# Antibody variants against ferrous iron transport protein A

Target, bacterial ferrous iron transport protein A: MVLQEKILLKDTVDDLKVKLVKVDAGQMLKARLAAMGLLPGVEFRVINNNHPGPLVIDLKGARIALGRGMAGKIFVKTSDHLKI

Starting antibody Fv, numbered sequentially along each chain: VH: EVQLQESGPSLVKPSQTLSLTCSVTGDEISWGGWSWIRKFPGNKLEYMGYIGILGKTGYHPSLKSRISITRDTSKNQYYLQLNSVTTEDTATYYCASDSKRVWGAGTTVTVSS VL: DIVLTQSPATLSVTPGDSVSLSCRASQSIGLRLHWYQQKSHESPRLLIKYGYFLNSGIPSRFSGSGSGTDFTLSINSVETEDFGMYFCQQSYKYIYTFGGGTKLEIK

The two are predicted to dock like this:
């Protein structure tokens, strides 16, 4: 089993299931993300990051669009578990 | 579960425009990339292009002068138009979700007089 | 354009055999390589995404390996339902491209 590395949300790819690790930002941005349900430990799926435009995720059926700057402050790890 | 279904004519005459519709259920087309892909006789696949978030498109360079991909988010449908077709455009045409990599069933289009 | 070269073009095997299918890219594409299966009269089915991530619902006898330019799809103990066409596709650079395919057929 290979441990999965922590990466920035902006560096993920479409159709990847991830778990939020932390938000490295000021309290205002953290509060905005928390109000949308983006808290440490939450799982979600990346919908759009391979195409130009905002990063889109699917969080429990809800689609959330995030600016790329914001995505550069959110750390995730893949929750798709594979043996190599 | 996302499902895609192609519809349109099975026979198109040379020099006319090929128009196809992709109907999508189980997902909203507003939020990701949606593509058209064709399979020629002989099993060769060609990614024709996509329409993405905010309606942005990208097309295969060899098709750029005659292809158009559009969408209607209220119907959850997107469309292929390929102008000035020749017999070399005879293929099975698929629509697909780029994010989930799920394909429609395909529709065979013959270009013939 | 990124050219994907699949080999062999045809692979004839008996059920129970283990096989490997090759896909080679004309430039490094990292892990942005996907494998599809297409049986007669069916749409393509995603097997492996991003080099080696097994897609949901795909049997564990399928696996992917490689990175950069050389990629392999492996089938451990081929079953009768596995016969058909196999395609690789790159998602490194729009516009995406596909390999020419490998036909897996019964010996």
């Amino acid at each position: 089993m290979v441990l999965q590395e922590k990466i920035l949300l902006k560096d993920t790819v479409d159709d990847l299931k991830v778990k939020l690790v932390k938000v490295d930002a000021g309290q205002m941005l953290k509060a905005r993300l928390a109000a949308m349900g983006l808290l440490p430990g939450v799982e979600f799926r990346v919908i759009n990051n391979n195409h130009p435009g905002p990063l889109v995720i699917d969080l429990k059926g809800a689609r959330i669009a995030l600016g790329r700057g914001m995505a550069g402050k959110i750390f995730v790890k893949t929750s798709d578990h594979l043996k190599i | 579960e996302v499902q895609l279904q192609e519809s349109g004519p099975s026979l198109v005459k040379p020099s006319q425009t090929l128009s196809l519709t992709c109907s999508v259920t189980g997902d909203e087309i507003s939020w990701g990339g949606w593509s058209w892909i064709r399979k020629f006789p002989g099993n060769k696949l060609e990614y024709m292009g996509y329409i993405g978030i905010l309606g942005k498109t990208g097309y295969h360079p060899s098709l750029k002068s005659r292809i158009s991909i559009t969408r209607d988010t209220s119907k959850n449908q997107y469309y292929l138009q390929l102008n000035s077709v020749t017999t070399e455009d005879t293929a099975t045409y698929y629509c697909a979700s780029d994010s989930k990599r799920v394909w429609g069933a395909g529709t065979t289009v013959t270009v013939s007089s | 354009d990124i050219v994907l070269t699949q080999s062999p073009a045809t692979l004839s095997v008996t059920p129970g055999d283990s096989v490997s299918l090759s896909c080679r890219a004309s430039q490094s594409i990292g892990l942005r390589l996907h494998w599809y299966q297409q049986k007669s009269h069916e749409s393509p089915r995603l097997l492996i995404k991003y080099g080696y991530f097994l897609n949901s619902g795909i049997p564990s006898r399928f696996s992917g390996s490689g990175s950069g330019t050389d990629f392999t799809l492996s089938i451990n103990s081929v079953e009768t339902e596995d016969f058909g066409m196999y395609f690789c596709q790159q998602s490194y650079k729009y516009i995406y491209t596909f390999g020419g395919g490998t036909k897996l057929e019964i010996k």

All structures and binding outcomes here are computed from models, not measured.

## 1. VH Y50I + VL Y50N

Problem: Does VH Y50I + VL Y50N make the antibody a poorer binder?

Solution: Yes, it is predicted to be poorer, with no reliable pose. In the baseline, VH Tyr50 packs against target His51, while VL Tyr50 touches target Val13 and hydrogen-bonds to Asn50 and the Asp14 backbone. The smaller replacements may fall short, though neither is tested alone.

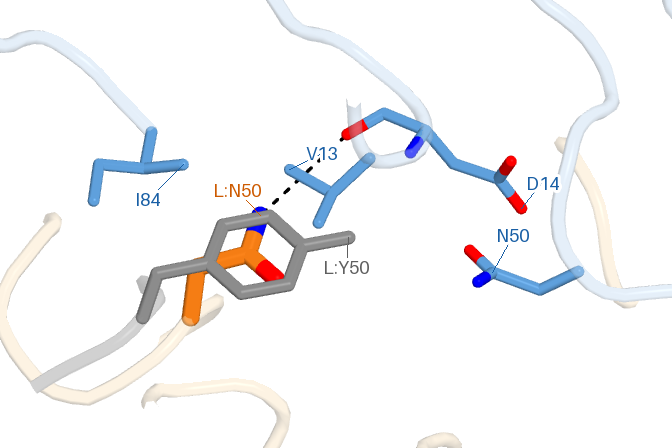
VL Y50N near target Val13, Asp14 and Asn50, with the old side chain gray, the new one orange and target residues blue. Dashes in these pictures mark polar contacts in a single prediction; the text follows the consensus of the predictions, so the two can differ.

## 2. VH W31L

Problem: How does VH W31L compare with the baseline?

Solution: It falls behind in predicted binding and lacks a dependable pose. Trp31, in CDR-H1, lies against target strand residues Val56 and Arg63. Leucine probably cannot replace that broad, flat ring.

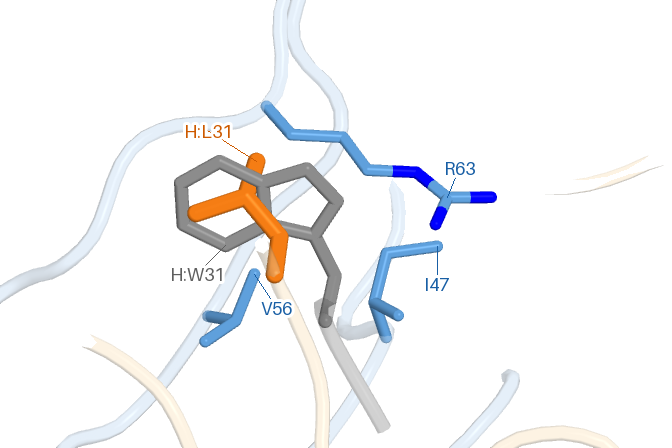
VH W31L beside target Ile47, Val56 and Arg63.

## 3. VL R32L

Problem: What does VL R32L do to the complex?

Solution: The swap is predicted to weaken it, leaving the pose uncertain. Arg32, in CDR-L1, only grazes target Val13 and Asn50, so its contacts do not explain the loss.

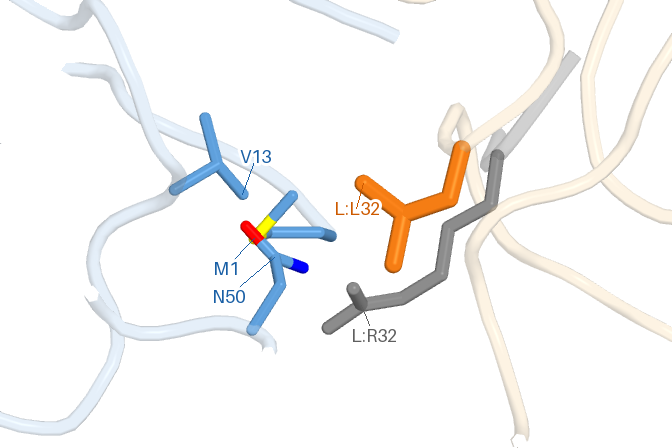
VL R32L near target Val13 and Asn50.

## 4. VL K49Y

Problem: Does VL K49Y impair binding?

Solution: The model says yes and finds no convincing pose. Framework Lys49 forms a salt bridge with target Asp15 and hydrogen-bonds to its backbone. Losing that charge pair apparently outweighs any relief from repulsion by target Arg45.

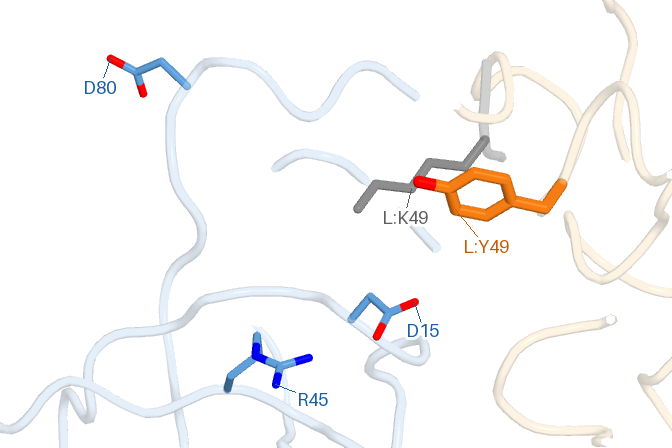
VL K49Y near target Asp15 and Arg45.

## 5. VL Y96R

Problem: How does VL Y96R stack up against the baseline?

Solution: It moves ahead in predicted binding and becomes the baseline. Tyr96, in CDR-L3, brushes target Asn50, and arginine brushes both Asn50 and His51. Nearby VL Tyr94 gains packing against target Asn50 and Pro52, suggesting an indirect benefit from a better-seated loop.

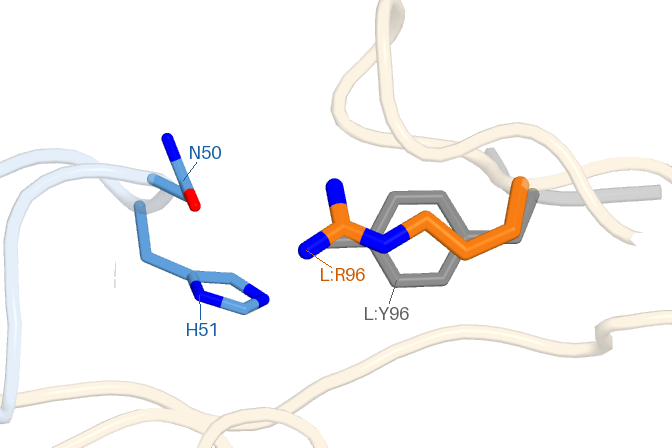
VL Y96R beside target Asn50 and His51.

## 6. VH D98N

Problem: What does VH D98N do to the strength of the complex?

Solution: It greatly weakens the modelled complex, and no trustworthy pose emerges. Asp98, in CDR-H3, packs against and hydrogen-bonds to target His51. Asparagine is similar in size but neutral, so the negative charge probably matters.

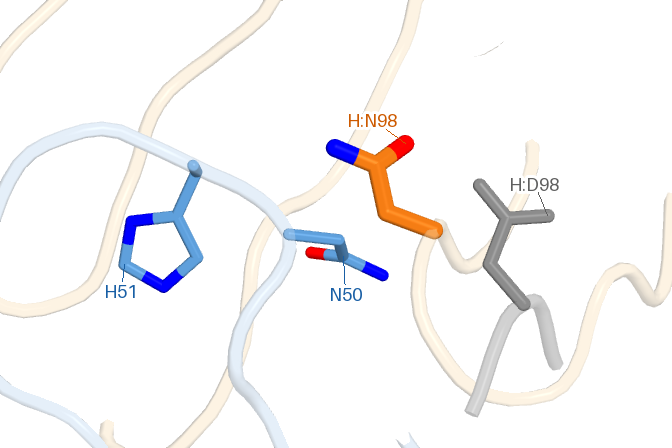
VH D98N beside target Asn50 and His51.

## 7. VH I53V + VH S99N

Problem: Does VH I53V + VH S99N make binding less effective?

Solution: No, the candidate is predicted to bind better and becomes the baseline. Val53 keeps isoleucine's packing against target Asn48, Pro54 and Val56. Where Ser99 made only glancing contact, Asn99 hydrogen-bonds to target Asp14, Asn48 and the Ile47 backbone. That longer polar reach may help, but the swaps are not separated.

Elsewhere, VH Leu54 gains packing on target Pro54 and VL Arg32 bonds to target Asn50, while VL loses contacts with target Asp80 and Lys83.

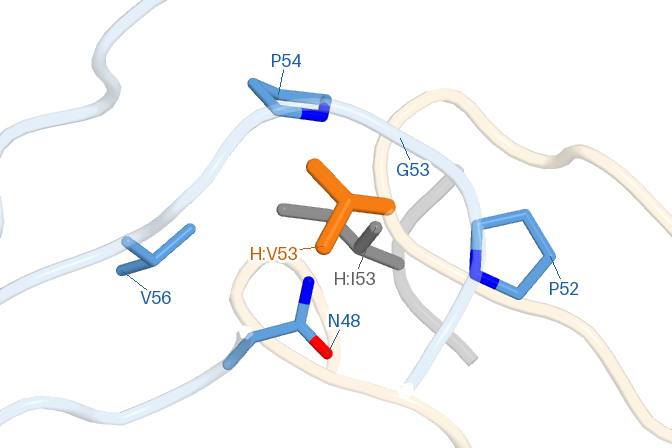
VH I53V near target Asn48, Pro54 and Val56.

## 8. VH D27N + VL Y50F

Problem: Where does VH D27N + VL Y50F stand against the baseline?

Solution: It is far behind in predicted binding, without a credible pose. VH Asp27 loses the charge behind its salt bridge to target Arg63, and VL Tyr50 loses the hydroxyl available to bond with target Asn50. Either loss could be responsible.

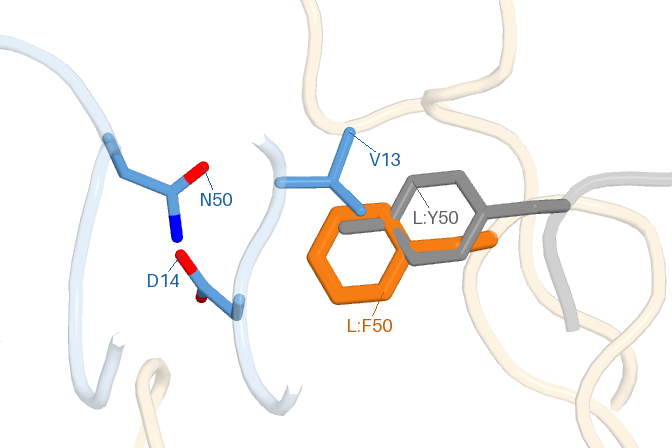
VL Y50F near target Val13, Asp14 and Asn50.

## 9. VH G33Q

Problem: How does VH G33Q affect the complex?

Solution: Predicted binding drops sharply, and the pose is unresolved. Gly33, in CDR-H1, lightly touches target Asn48 and His51. A glutamine side chain may crowd this loop.

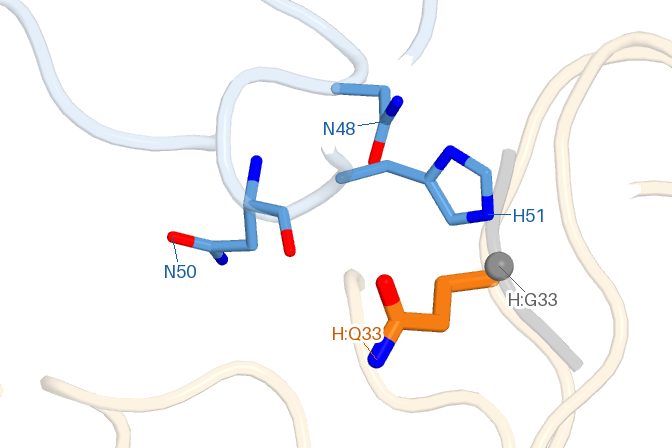
VH G33Q beside target Asn48, Asn50 and His51.

## 10. VH G52H + VL R32L

Problem: Does VH G52H + VL R32L make a less effective binder?

Solution: Yes, much less effective in the model, with no reliable pose. VH Gly52 skims target His51, where an added ring might not fit. Leucine also cannot make VL Arg32's hydrogen bond to target Asn50. VL R32L already hurt alone, so the histidine's share is unknown.

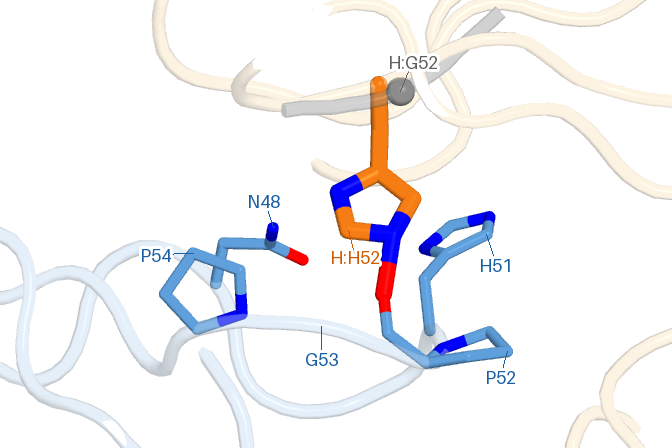
VH G52H near target His51, Pro52 and Pro54.

## 11. VH W31R

Problem: How does VH W31R measure up to the baseline?

Solution: It trails far behind in predicted binding and has no dependable pose. Arginine gives up the ring covering target Val56 and Arg63 and brings a like charge near the latter. Together with the leucine result, this suggests a need for a large aromatic surface.

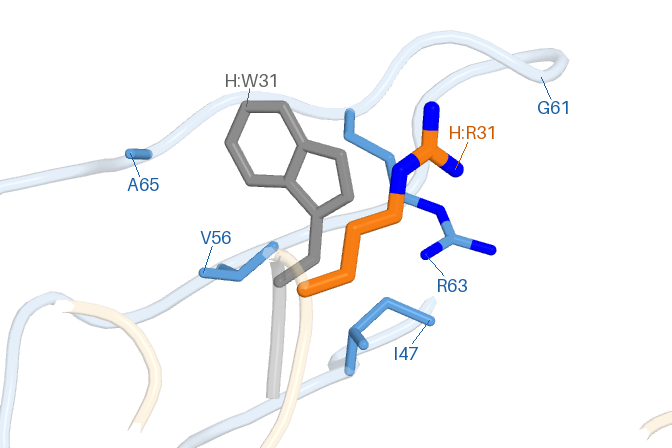
VH W31R laid onto the earlier design's pose, near target Val56 and Arg63.

## 12. VH D98K + VL Y50E

Problem: What does VH D98K + VL Y50E do to the complex?

Solution: A severe weakening is predicted, with the pose left uncertain. Lysine reverses the charge facing target His51, while glutamate replaces the VL ring that packs on target Val13 and bonds to Asn50. Both plausibly contribute.

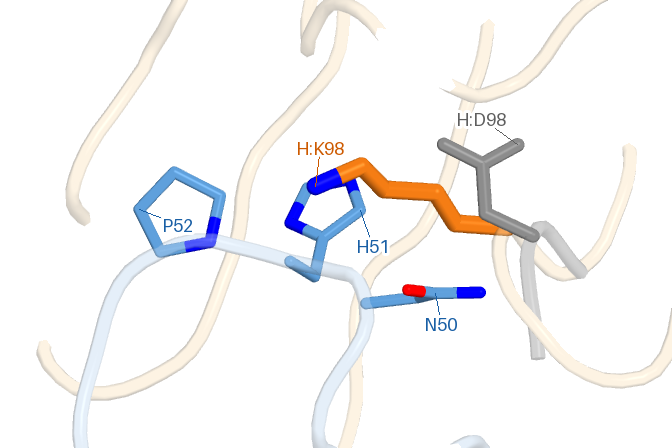
VH D98K laid onto the earlier design's pose, near target Asn50, His51 and Pro52.

## 13. VH D98N

Problem: Does VH D98N reduce binding on the current baseline?

Solution: Yes, predicted binding again falls steeply. This time Asn98 keeps aspartate's packing and hydrogen bond with target His51, although VL Arg32 loses its bond to target Asn50. Such similar contacts hardly explain the drop, which again suggests a role for charge.

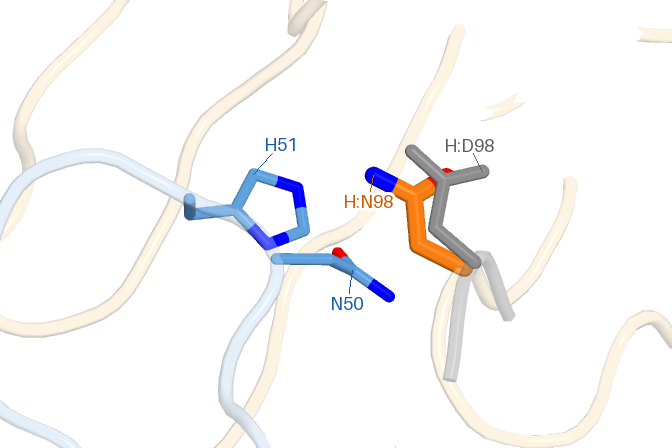
VH D98N next to target Asn50 and His51.

## 14. VH G32L

Problem: How does VH G32L fare against the baseline?

Solution: It comes out ahead in predicted binding and becomes the baseline. Gly32, in CDR-H1, grazes target Asn48, and leucine adds only a light touch on Ile47. It may fill spare space or steady the loop, but the contacts leave the cause open.

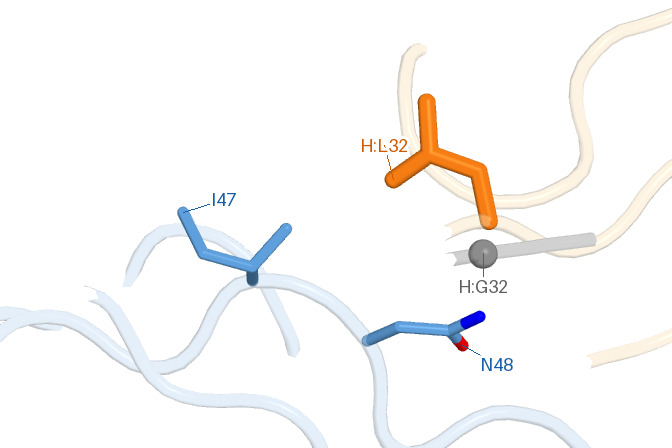
VH G32L beside target Ile47 and Asn48.

## 15. VH K56I + VL F53Y

Problem: What does VH K56I + VL F53Y do to binding strength?

Solution: The pair is predicted to strengthen binding and is carried forward. VH Lys56, in CDR-H2, only brushes target Pro52 and Gly53, whereas isoleucine packs against Pro52, a natural partner for a nonpolar side chain. VL position 53 has no stable target contact before or after.

VL Arg96 also gains a hydrogen bond to target Asn50, while VH Asn99 loses its bond to the target Ile47 backbone. Neither swap can take sole credit.

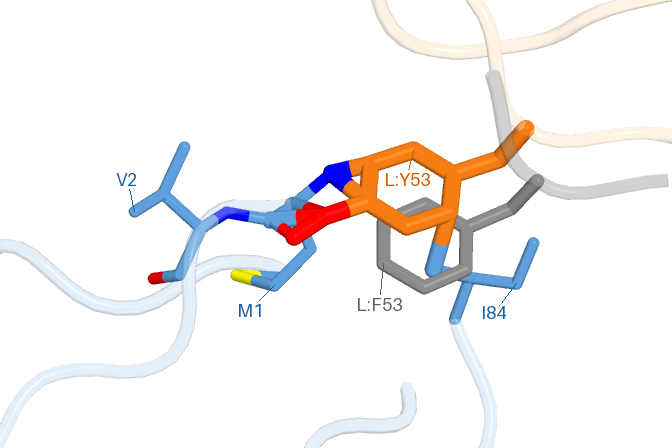
VL F53Y with target Met1, Val2 and Ile84.

## 16. VH G33Q + VL G30I

Problem: Does VH G33Q + VL G30I leave the antibody less effective?

Solution: Yes, predicted binding declines, and the baseline stays. Unlike the barely engaged glycine, VH Gln33 packs against target Asn50 and His51 and bonds to the Asn50 backbone. VL position 30 has no lasting contact either way.

VH Val53 gains contacts with target His51, and VL Arg32 with target Val13. However, VH Asp98 loses its hydrogen bonds to target Asn50 and His51, and VH Ile56 leaves target Pro52. Glutamine seems to displace more valuable interactions, consistent with its poor result alone.

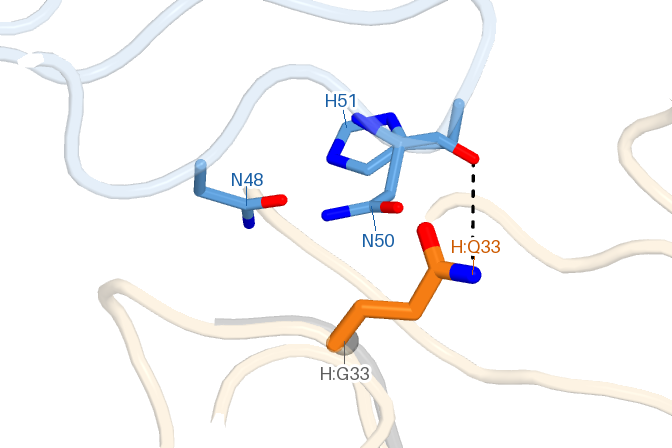
VH G33Q next to target Asn48, Asn50 and His51.

## The resulting design

The best candidate carries VH G32L + I53V + K56I + S99N and VL F53Y + Y96R. It is predicted to bind far better than the starting antibody, with a confidently modelled interface.

Final sequence: VH: EVQLQESGPSLVKPSQTLSLTCSVTGDEISWLGWSWIRKFPGNKLEYMGYIGVLGITGYHPSLKSRISITRDTSKNQYYLQLNSVTTEDTATYYCASDNKRVWGAGTTVTVSS VL: DIVLTQSPATLSVTPGDSVSLSCRASQSIGLRLHWYQQKSHESPRLLIKYGYYLNSGIPSRFSGSGSGTDFTLSINSVETEDFGMYFCQQSYKYIRTFGGGTKLEIK

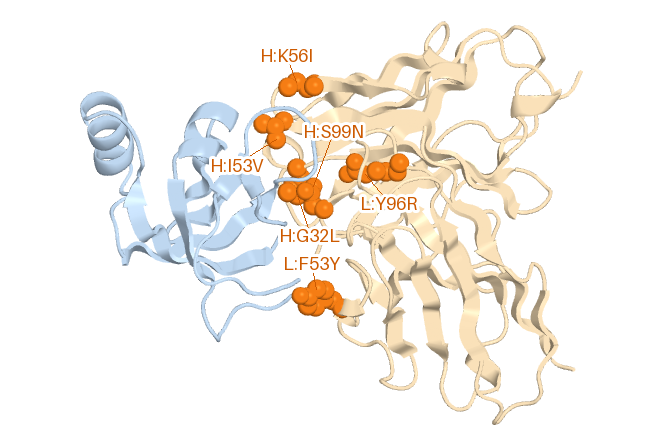
The whole final complex, with the target pale blue, the antibody pale orange and side chains that differ from the start as orange spheres.

## What this target wants

The predictions favor surrounding the target loop from Asn50 to Pro54 with both polar and nonpolar partners. Acidic VH Asp98 bonds to His51, and VL Arg96 bonds to Asn50. VH Tyr50 and VL Tyr94 supply aromatic packing, while VH Val53, Leu54 and Ile56 cover the prolines.

On the target strands, the models favor a large aromatic, VH Trp31, over Val56 and Arg63, with VH Asp27 pairing with Arg63. The amide of VH Asn99 links target Asp14 and Asn48, and VL Tyr50 rests on target Val13. Target Asp15 pairs with a lysine, initially VL Lys49 and finally VH Lys100.

The predictions argue against removing the charge from VH Asp98, VL Arg32 or VL Lys49, replacing VH Trp31, or putting glutamine at VH Gly33. Changes to VH Asp27, VH Gly52 and either Tyr50 also fare poorly, though only in paired swaps. Added contacts appear to help when they leave the hold on target His51 intact.